Reshaping a nanobody against an Anabaena peptidoglycan-binding protein

A lone tyrosine near the end of the chain marks the binding site on this target, a peptidoglycan-binding protein from Anabaena, or possibly one domain of it. The binder is a nanobody. All structures and outcomes here come from computation, and none has been measured.

Target sequence: MNKLWKYGAITGIMFTMLVLDVSSALSAPKPKYSRCKNSQEYCLRRGDRGRLVDDLIGGLICVGIDNVNSEKKDDPDYAVFTEKVENAVKEFQKTANIKPDGIARPATIKAIQYGC

Starting nanobody: QVQLVESGGGSVQAGGSLRLSCVASGDTPSIKNLGWFRQAPGKEREGVAALLILFDKTYYADSVKGRFTVSLDNAKNTVYLQMNSLKPEDTALYYCAAKLKLNVKPLRPEIYKYWGQGTQVTVSA

The predicted pose of the binder on its target:
């Protein structure tokens, strides 16, 4: 019964959907960064998201690691520290003789930046 | 701009040894990857040994592991390939290659921008 009146309200929802650029603006993840123990520095890890993670992903691609997230902003995993990113960090850490825990600590990030 | 010049190739009997040298000049402080590659007639160029300079980390093809050693003399801008226990299958033209940005997969020939002209290694039975 009320579902047909909700379709009338859906006419208003379809009007709202004609302002579809809102969903493009909402595709960017809200920043979330893990901190290092007893420090104000970031130790980026699985589940983190935002520009610092995008910078990390770009660095990992730059140093030749395959199968990392796309840097395109319309990608659903844009700027997200996924399992792919965790595995990429581990691969770099093994190469760099850093403990391969998949956590992008300041030392790992600096080593990536210097390579790139 | 990097220039690479190989030397030390020659003919040896199976079981013998050779040391290849590659002298780098130009923008040598920027080099992040150094590699040795080889190409036998009718075959594709393949990775033999490589060094990630930043991490002092070495890589070897399975076919040469334990017999070949890559090393770097920073003071002379020279990378070496020590080849021991040589086999006829090691006969090839050997190339030195360099890359100015790090790539963590250093045995892949397609990642390298700068190449030497090659030095011939011939191993007779």
């Amino acid at each position: 019964m009320n579902k047909l009146w909700k379709y009338g309200a859906i006419t208003g929802i379809m009007f709202t959907m004609l302002v579809l650029d809102v969903s493009s603006a909402l595709s960017a993840p809200k920043p979330k960064y893990s901190r290092c123990k007893n420090s104000q520095e970031y130790c980026l890890r699985r589940g983190d998201r935002g520009r610092l993670v995008d910078d990390l992903i770009g660095g990992l691609i730059c140093v030749g690691i395959d199968n990392v997230n796309s840097e395109k902003k319309d990608d659903p995993d844009y700027a997200v520290f996924t399992e792919k990113v965790e595995n990429a960090v581990k691969e770099f850490q093994k190469t760099a003789n850093i403990k391969p825990d998949g956590i992008a600590r300041p030392a790992t990030i600096k080593a990536i930046q210097y390579g790139c | 701009q990097v220039q690479l010049v190989e030397s030390g190739g020659g003919s040896v009997q199976a079981g013998g040894s050779l040391r290849l040298s590659c002298v780098a000049s130009g923008d040598t402080p920027s080099i992040k990857n150094l590699g040795w590659f080889r190409q036998a007639p009718g075959k594709e160029r393949e990775g033999v040994a490589a060094l990630l300079i930043l991490f002092d980390k070495t890589y070897y093809a399975d076919s040469v592991k334990g017999r070949f050693t890559v090393s770097l003399d920073n003071a002379k801008n020279t990378v070496y390939l020590q080849m021991n226990s040589l086999k006829p299958e090691d006969t090839a033209l050997y190339y030195c290659a360099a890359k100015l940005k790090l790539n963590v997969k250093p045995l892949r020939p397609e990642i390298y921008k700068y190449w030497g002209q090659g030095t011939q290694v011939t191993v007779s039975a």

Numbering runs sequentially along each chain, not by an antibody scheme. The binder's CDR2 loop meets the target's helical Phe92, Thr95, Ala96 and Tyr114, while CDR3 reaches Val63, Gly115 and the acidic Asp66 and Glu91. Each round alters the current lead, the best design so far. Replaced residues always belong to the binder, and their contact partners to the target.

Round 1. In CDR3, leucine 102 goes to isoleucine and lysine 105 to aspartate. Leu102 rests against Val63 and Gly115, with a backbone hydrogen bond to the latter, and Lys105 forms salt bridges with Asp66 and Glu91. The variant scores far below the start. No reliable pose emerges, plausibly because aspartate brings negative charge to an acidic patch.

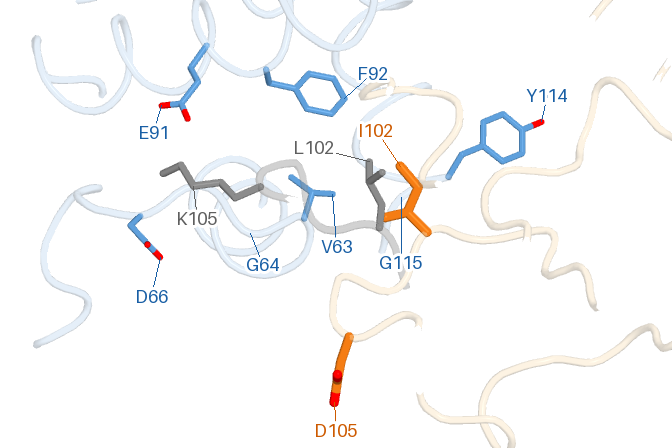
Leucine 102 to isoleucine and lysine 105 to aspartate near the target's Val63, Asp66, Glu91 and Gly115, with old side chains gray, new ones orange and target residues blue. Throughout, dashed lines are the polar contacts of just the one model drawn; a bond that most other predictions lack is treated as absent in the text.

Round 2. CDR2 takes phenylalanine 55 to leucine, lysine 57 to serine and tyrosine 59 to isoleucine. Phe55 covers Phe92, Thr95 and Ala96, Lys57 touches Thr95 and bonds to Lys94's backbone, and Tyr59 grazes Thr95. The modelled interface deteriorates sharply. Ser57 bonds to Thr95's backbone, but Leu55 packs only against Ala96, suggesting that it underfills the ring's space.

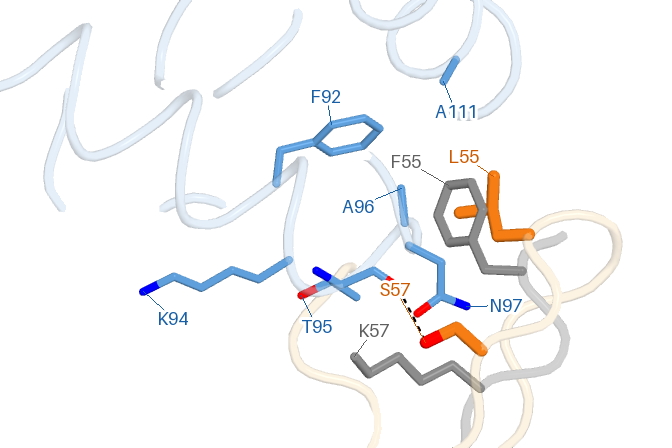
Phenylalanine 55 to leucine and lysine 57 to serine near the target's Phe92, Thr95 and Ala96.

Round 3. Tyrosine 59 to histidine accompanies leucine 102 to phenylalanine, changing residues that skim Thr95 and lie on Val63 and Gly115, respectively. The pair is predicted to diminish binding greatly. The model finds no dependable pose; a rigid ring at 102 may be too bulky.

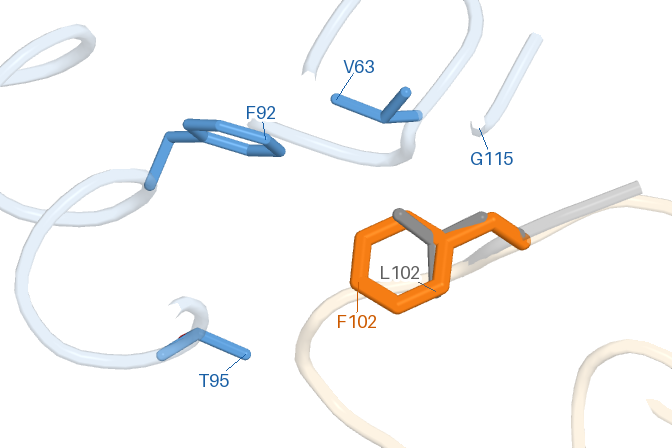
Leucine 102 to phenylalanine near the target's Val63 and Gly115.

Round 4. Leucine 54, against Tyr114, goes to phenylalanine, and leucine 102, against Val63 and Gly115, to isoleucine. This scores far below the start. Both new residues keep the old partners, and the binder's Phe55 adds Ala111, so the contacts leave the drop unexplained.

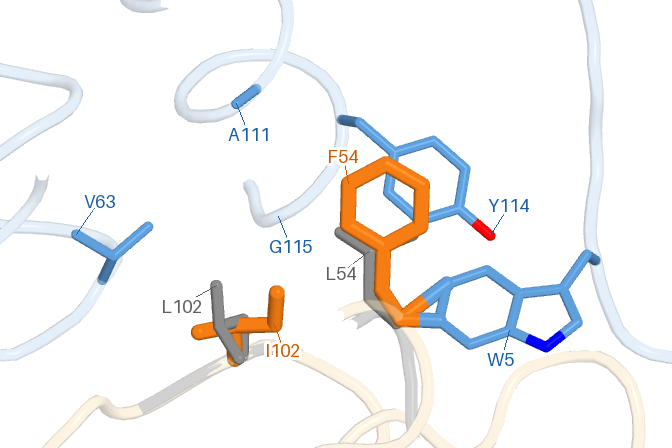
Leucine 54 to phenylalanine and leucine 102 to isoleucine near the target's Val63 and Tyr114, with the old binder superposed on the new pose.

Round 5. Leucine 54 to glutamine joins lysine 57 to threonine. The leucine contacts Tyr114, and the lysine Lys94 and Thr95. The modelled interface improves, making this the current lead. Gln54 still lies on Tyr114 and hydrogen-bonds to Ala111's backbone, while Thr57 bonds to Thr95's backbone. The binder's Phe55 gains Ala111 and its Tyr59 bonds to Thr95, though Lys105 loses Asp66. Polar groups meeting exposed backbone probably help, but neither replacement is tested alone.

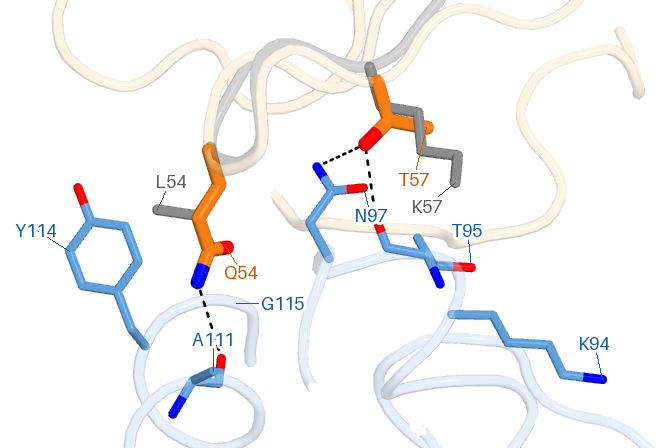
Leucine 54 to glutamine and lysine 57 to threonine near the target's Thr95, Ala111 and Tyr114.

Round 6. Tyrosine 59, now bonded to Thr95, goes to asparagine, and leucine 102, on Val63 and Gly115, to isoleucine. The result scores far below the current lead. Ile102 holds its partners, but the shorter Asn59 makes no lasting contact. The binder's Thr57 also loses Thr95 and its Phe55 loses Ala111, suggesting a loosened CDR2.

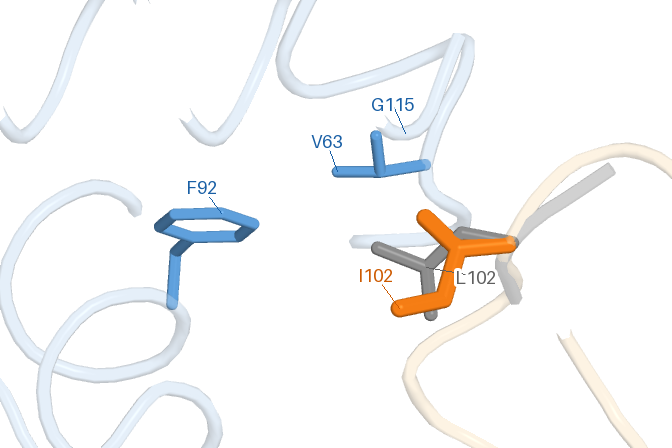
Leucine 102 to isoleucine near the target's Val63 and Gly115.

Round 7. The replacements are leucine 52 to arginine and threonine 57 to glycine. Leu52 brushes Thr95, and Thr57 bonds to its backbone. Together they are predicted to diminish binding severely. No pose is trustworthy; arginine may crowd the interface while glycine makes the loop floppier.

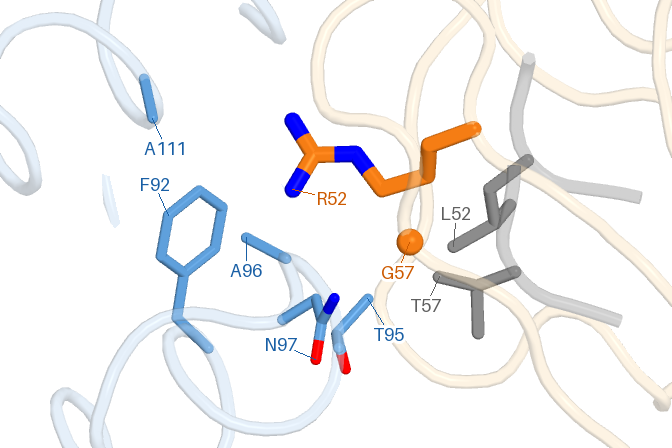
Leucine 52 to arginine and threonine 57 to glycine near the target's Thr95.

Round 8. Phenylalanine 55 goes to methionine, tyrosine 59 to phenylalanine and lysine 101 to arginine. Phe55 spans Phe92, Thr95, Ala96 and Ala111, Tyr59 bonds to Thr95, and Lys101 grazes Gly115 and Cys116. The modelled interface deteriorates. Met55 keeps only Phe92 and Ala96, and Phe59 lacks the bonding hydroxyl. These losses apparently outweigh Arg101's new bond to Cys116's backbone.

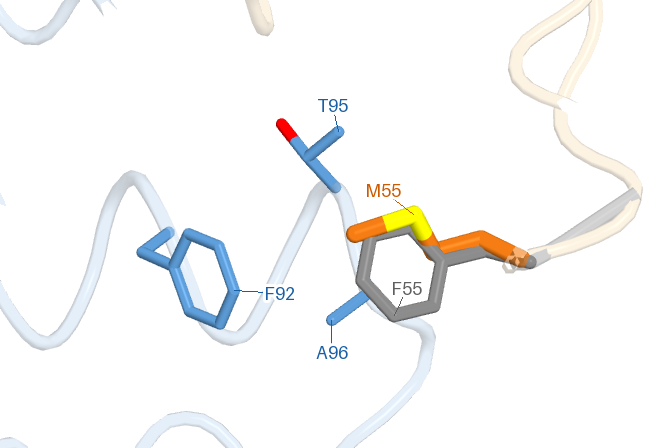
Phenylalanine 55 to methionine near the target's Phe92, Thr95 and Ala96, with the old binder superposed on the new pose.

Round 9. Glutamine 54 to leucine comes with valine 104 to serine and arginine 108 to tyrosine. Gln54 engages Ala111 and Tyr114, Val104 nestles against Ile65, Phe92 and Thr95, and Arg108 just reaches Asp66. The design scores far below the current lead. Its placement is uncertain, perhaps because serine suits that hydrophobic surface poorly and leucine gives up glutamine's hydrogen bond.

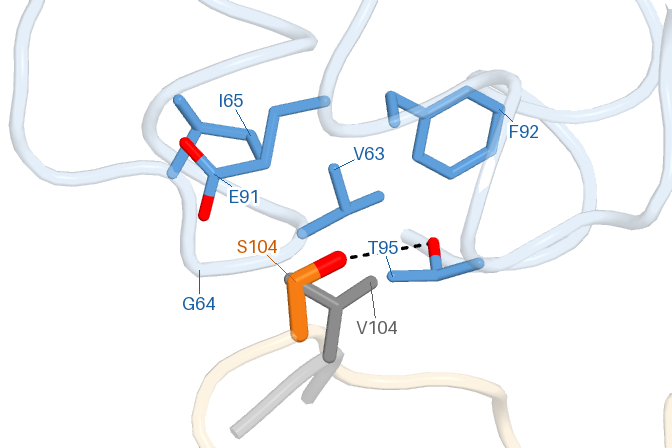
Valine 104 to serine near the target's Ile65, Phe92 and Thr95.

Round 10. Isoleucine 53 goes to valine and threonine 58 to lysine, at CDR2 positions without persistent target contact. The pair is predicted to boost binding and is carried forward. Neither new residue engages the target either, so any explanation, such as altered loop shape, is conjecture.

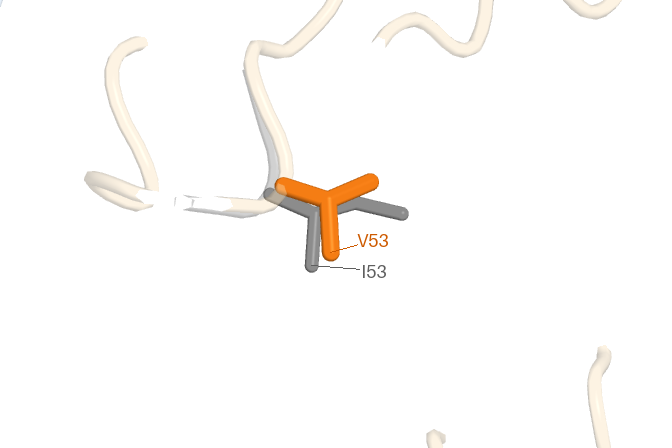
Isoleucine 53 to valine, with no target residue near enough to draw.

Round 11. Tyrosine 59 to leucine is paired with leucine 102 to tryptophan. The old residues bond to Thr95 and sit on Val63 and Gly115, respectively. The modelled interface deteriorates drastically. No convincing pose remains, possibly through the missing hydroxyl, tryptophan's bulk or both.

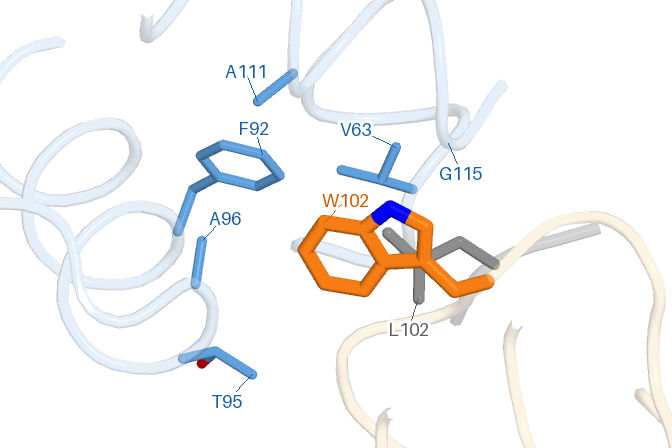
Leucine 102 to tryptophan near the target's Val63, Phe92 and Gly115.

Round 12. Leucine 102, on Val63 and Gly115, goes to phenylalanine, and asparagine 103, skimming Val63 and Gly64, to tyrosine. This scores far below the current lead. The model cannot place it with confidence; adjacent rings may obstruct the close approach that backbone hydrogen bonds need.

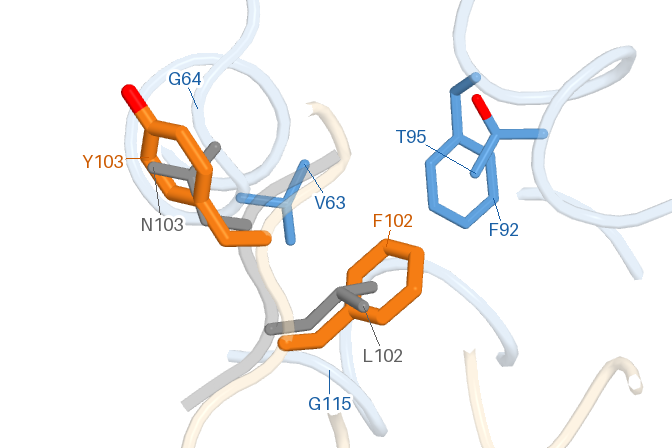
Leucine 102 to phenylalanine and asparagine 103 to tyrosine near the target's Val63, Gly64 and Gly115.

Round 13. CDR3 takes proline 106 to alanine, arginine 108 to lysine and lysine 113 to aspartate. Only Arg108 has a steady partner, by now a salt bridge with Asp66. The modelled interface improves, and this becomes the current lead. None of the new residues holds the target. However, the binder's Lys105 trades Glu91 for Asp66, and its Val104 leaves Phe92 and Thr95 and gains Gly64. Removing proline may let the loop resettle, though no replacement is isolated.

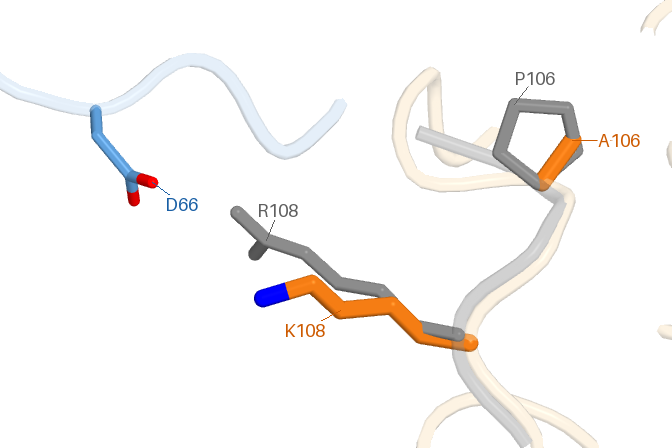
Proline 106 to alanine and arginine 108 to lysine, with the target's Asp66.

Round 14. Threonine 57, bonded to Thr95's backbone, goes to proline, and leucine 102, on Val63 and Gly115, to tryptophan. The combination is predicted to diminish binding greatly. No credible pose appears; proline may distort CDR2 while tryptophan crowds CDR3.

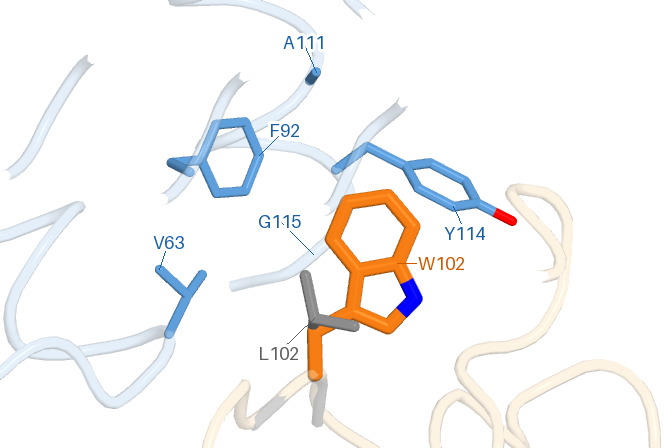
Leucine 102 to tryptophan near the target's Val63 and Gly115.

Round 15. Glutamine 54 to aspartate accompanies leucine 102 to isoleucine. Gln54 meets Ala111 and Tyr114, and Leu102 meets Val63 and Gly115. The variant scores far below the current lead. Asp54 bonds to Tyr114 instead of Ala111, perhaps being too short. Ile102 loses Val63, but keeps it in earlier rounds, so its branching alone is a doubtful explanation.

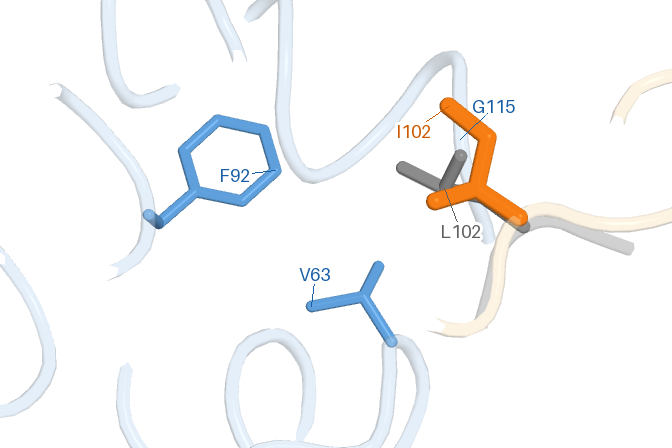
Leucine 102 to isoleucine near the target's Val63 and Gly115.

Round 16. Lysine 32, lying against Tyr114 from CDR1, goes to phenylalanine, and phenylalanine 55, on the patch around Phe92, to isoleucine. The modelled interface deteriorates steeply. The pose is unresolved; isoleucine probably cannot reproduce the ring's broad coverage.

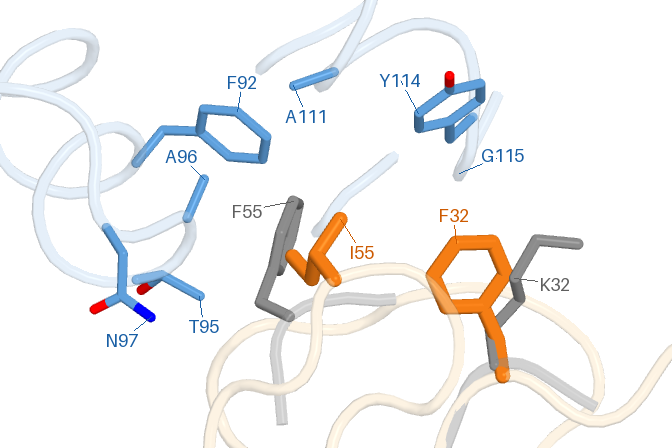
Lysine 32 to phenylalanine and phenylalanine 55 to isoleucine near the target's Phe92 and Tyr114.

Round 17. Leucine 52 goes to phenylalanine, phenylalanine 55 to leucine and asparagine 103 to threonine. Leu52 grazes Thr95, Phe55 covers the Phe92 patch, and Asn103 brushes Val63 and Gly64. This scores far below the current lead. Without a firm pose, one can only suspect that a ring at 52 cannot substitute for one at 55.

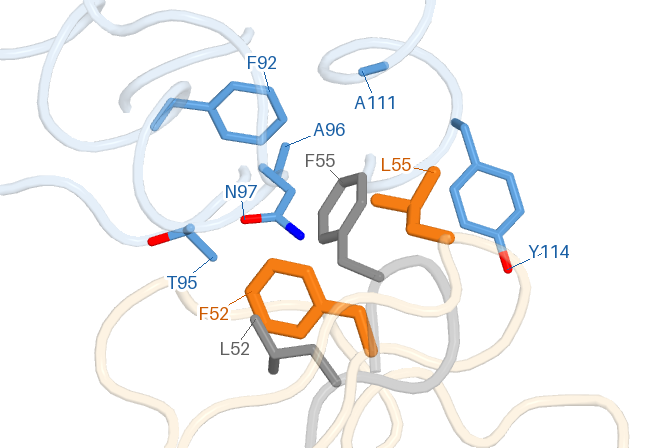
Leucine 52 to phenylalanine and phenylalanine 55 to leucine near the target's Phe92, Thr95 and Ala96.

Round 18. Lysine 32 to arginine joins glutamine 54 to glutamate and phenylalanine 55 to leucine. Lys32 and Gln54 touch Tyr114, while Gln54 and Phe55 reach Ala111. The set is predicted to diminish binding severely. No reliable pose results. Charged glutamate cannot donate a hydrogen bond as glutamine does, which may compound the missing ring.

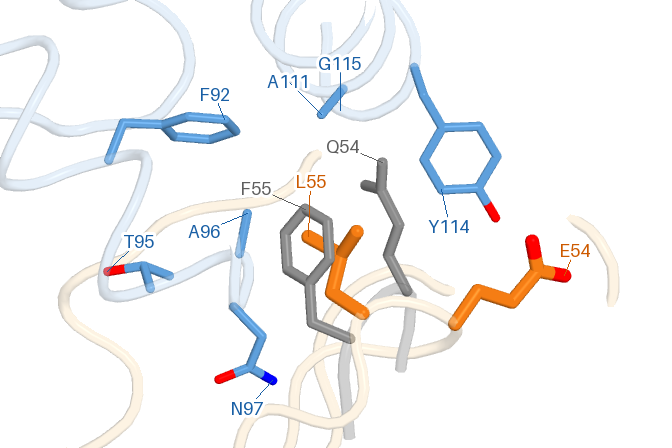
Glutamine 54 to glutamate and phenylalanine 55 to leucine near the target's Phe92, Ala111 and Tyr114.

The best design is that of round 13, which also carries the replacements from rounds 5 and 10. It scores far above the start, with a confidently predicted interface.

Final nanobody: QVQLVESGGGSVQAGGSLRLSCVASGDTPSIKNLGWFRQAPGKEREGVAALLVQFDTKYYADSVKGRFTVSLDNAKNTVYLQMNSLKPEDTALYYCAAKLKLNVKALKPEIYDYWGQGTQVTVSA

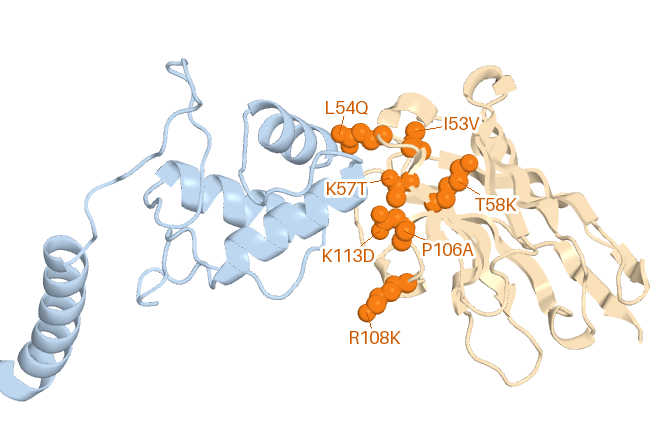
The final complex, with the target pale blue, the binder pale orange and side chains differing from the start as orange spheres.

The predictions favor a hydrophobic center with polar edges. Binder position 55 suits phenylalanine, covering the target's Phe92, Thr95, Ala96 and Ala111 while making a backbone hydrogen bond with Asn97. Leucine at 102 and valine at 104 supply compact packing and pair their backbones with the target's Gly115 and Val63. Around them, the models prefer glutamine at 54 for Ala111 and Tyr114, threonine at 57 for Thr95, and lysine at 105 for Asp66, with the binder's Lys32 and Tyr59 retained.

They disfavor nonaromatic residues at 55, rings or isoleucine at 102, acids at 54 or 105, serine at 104, and glycine or proline at 57. Because replacements always come in groups, these preferences are inferences, firmest at 55 and 102, where varied combinations all score lower.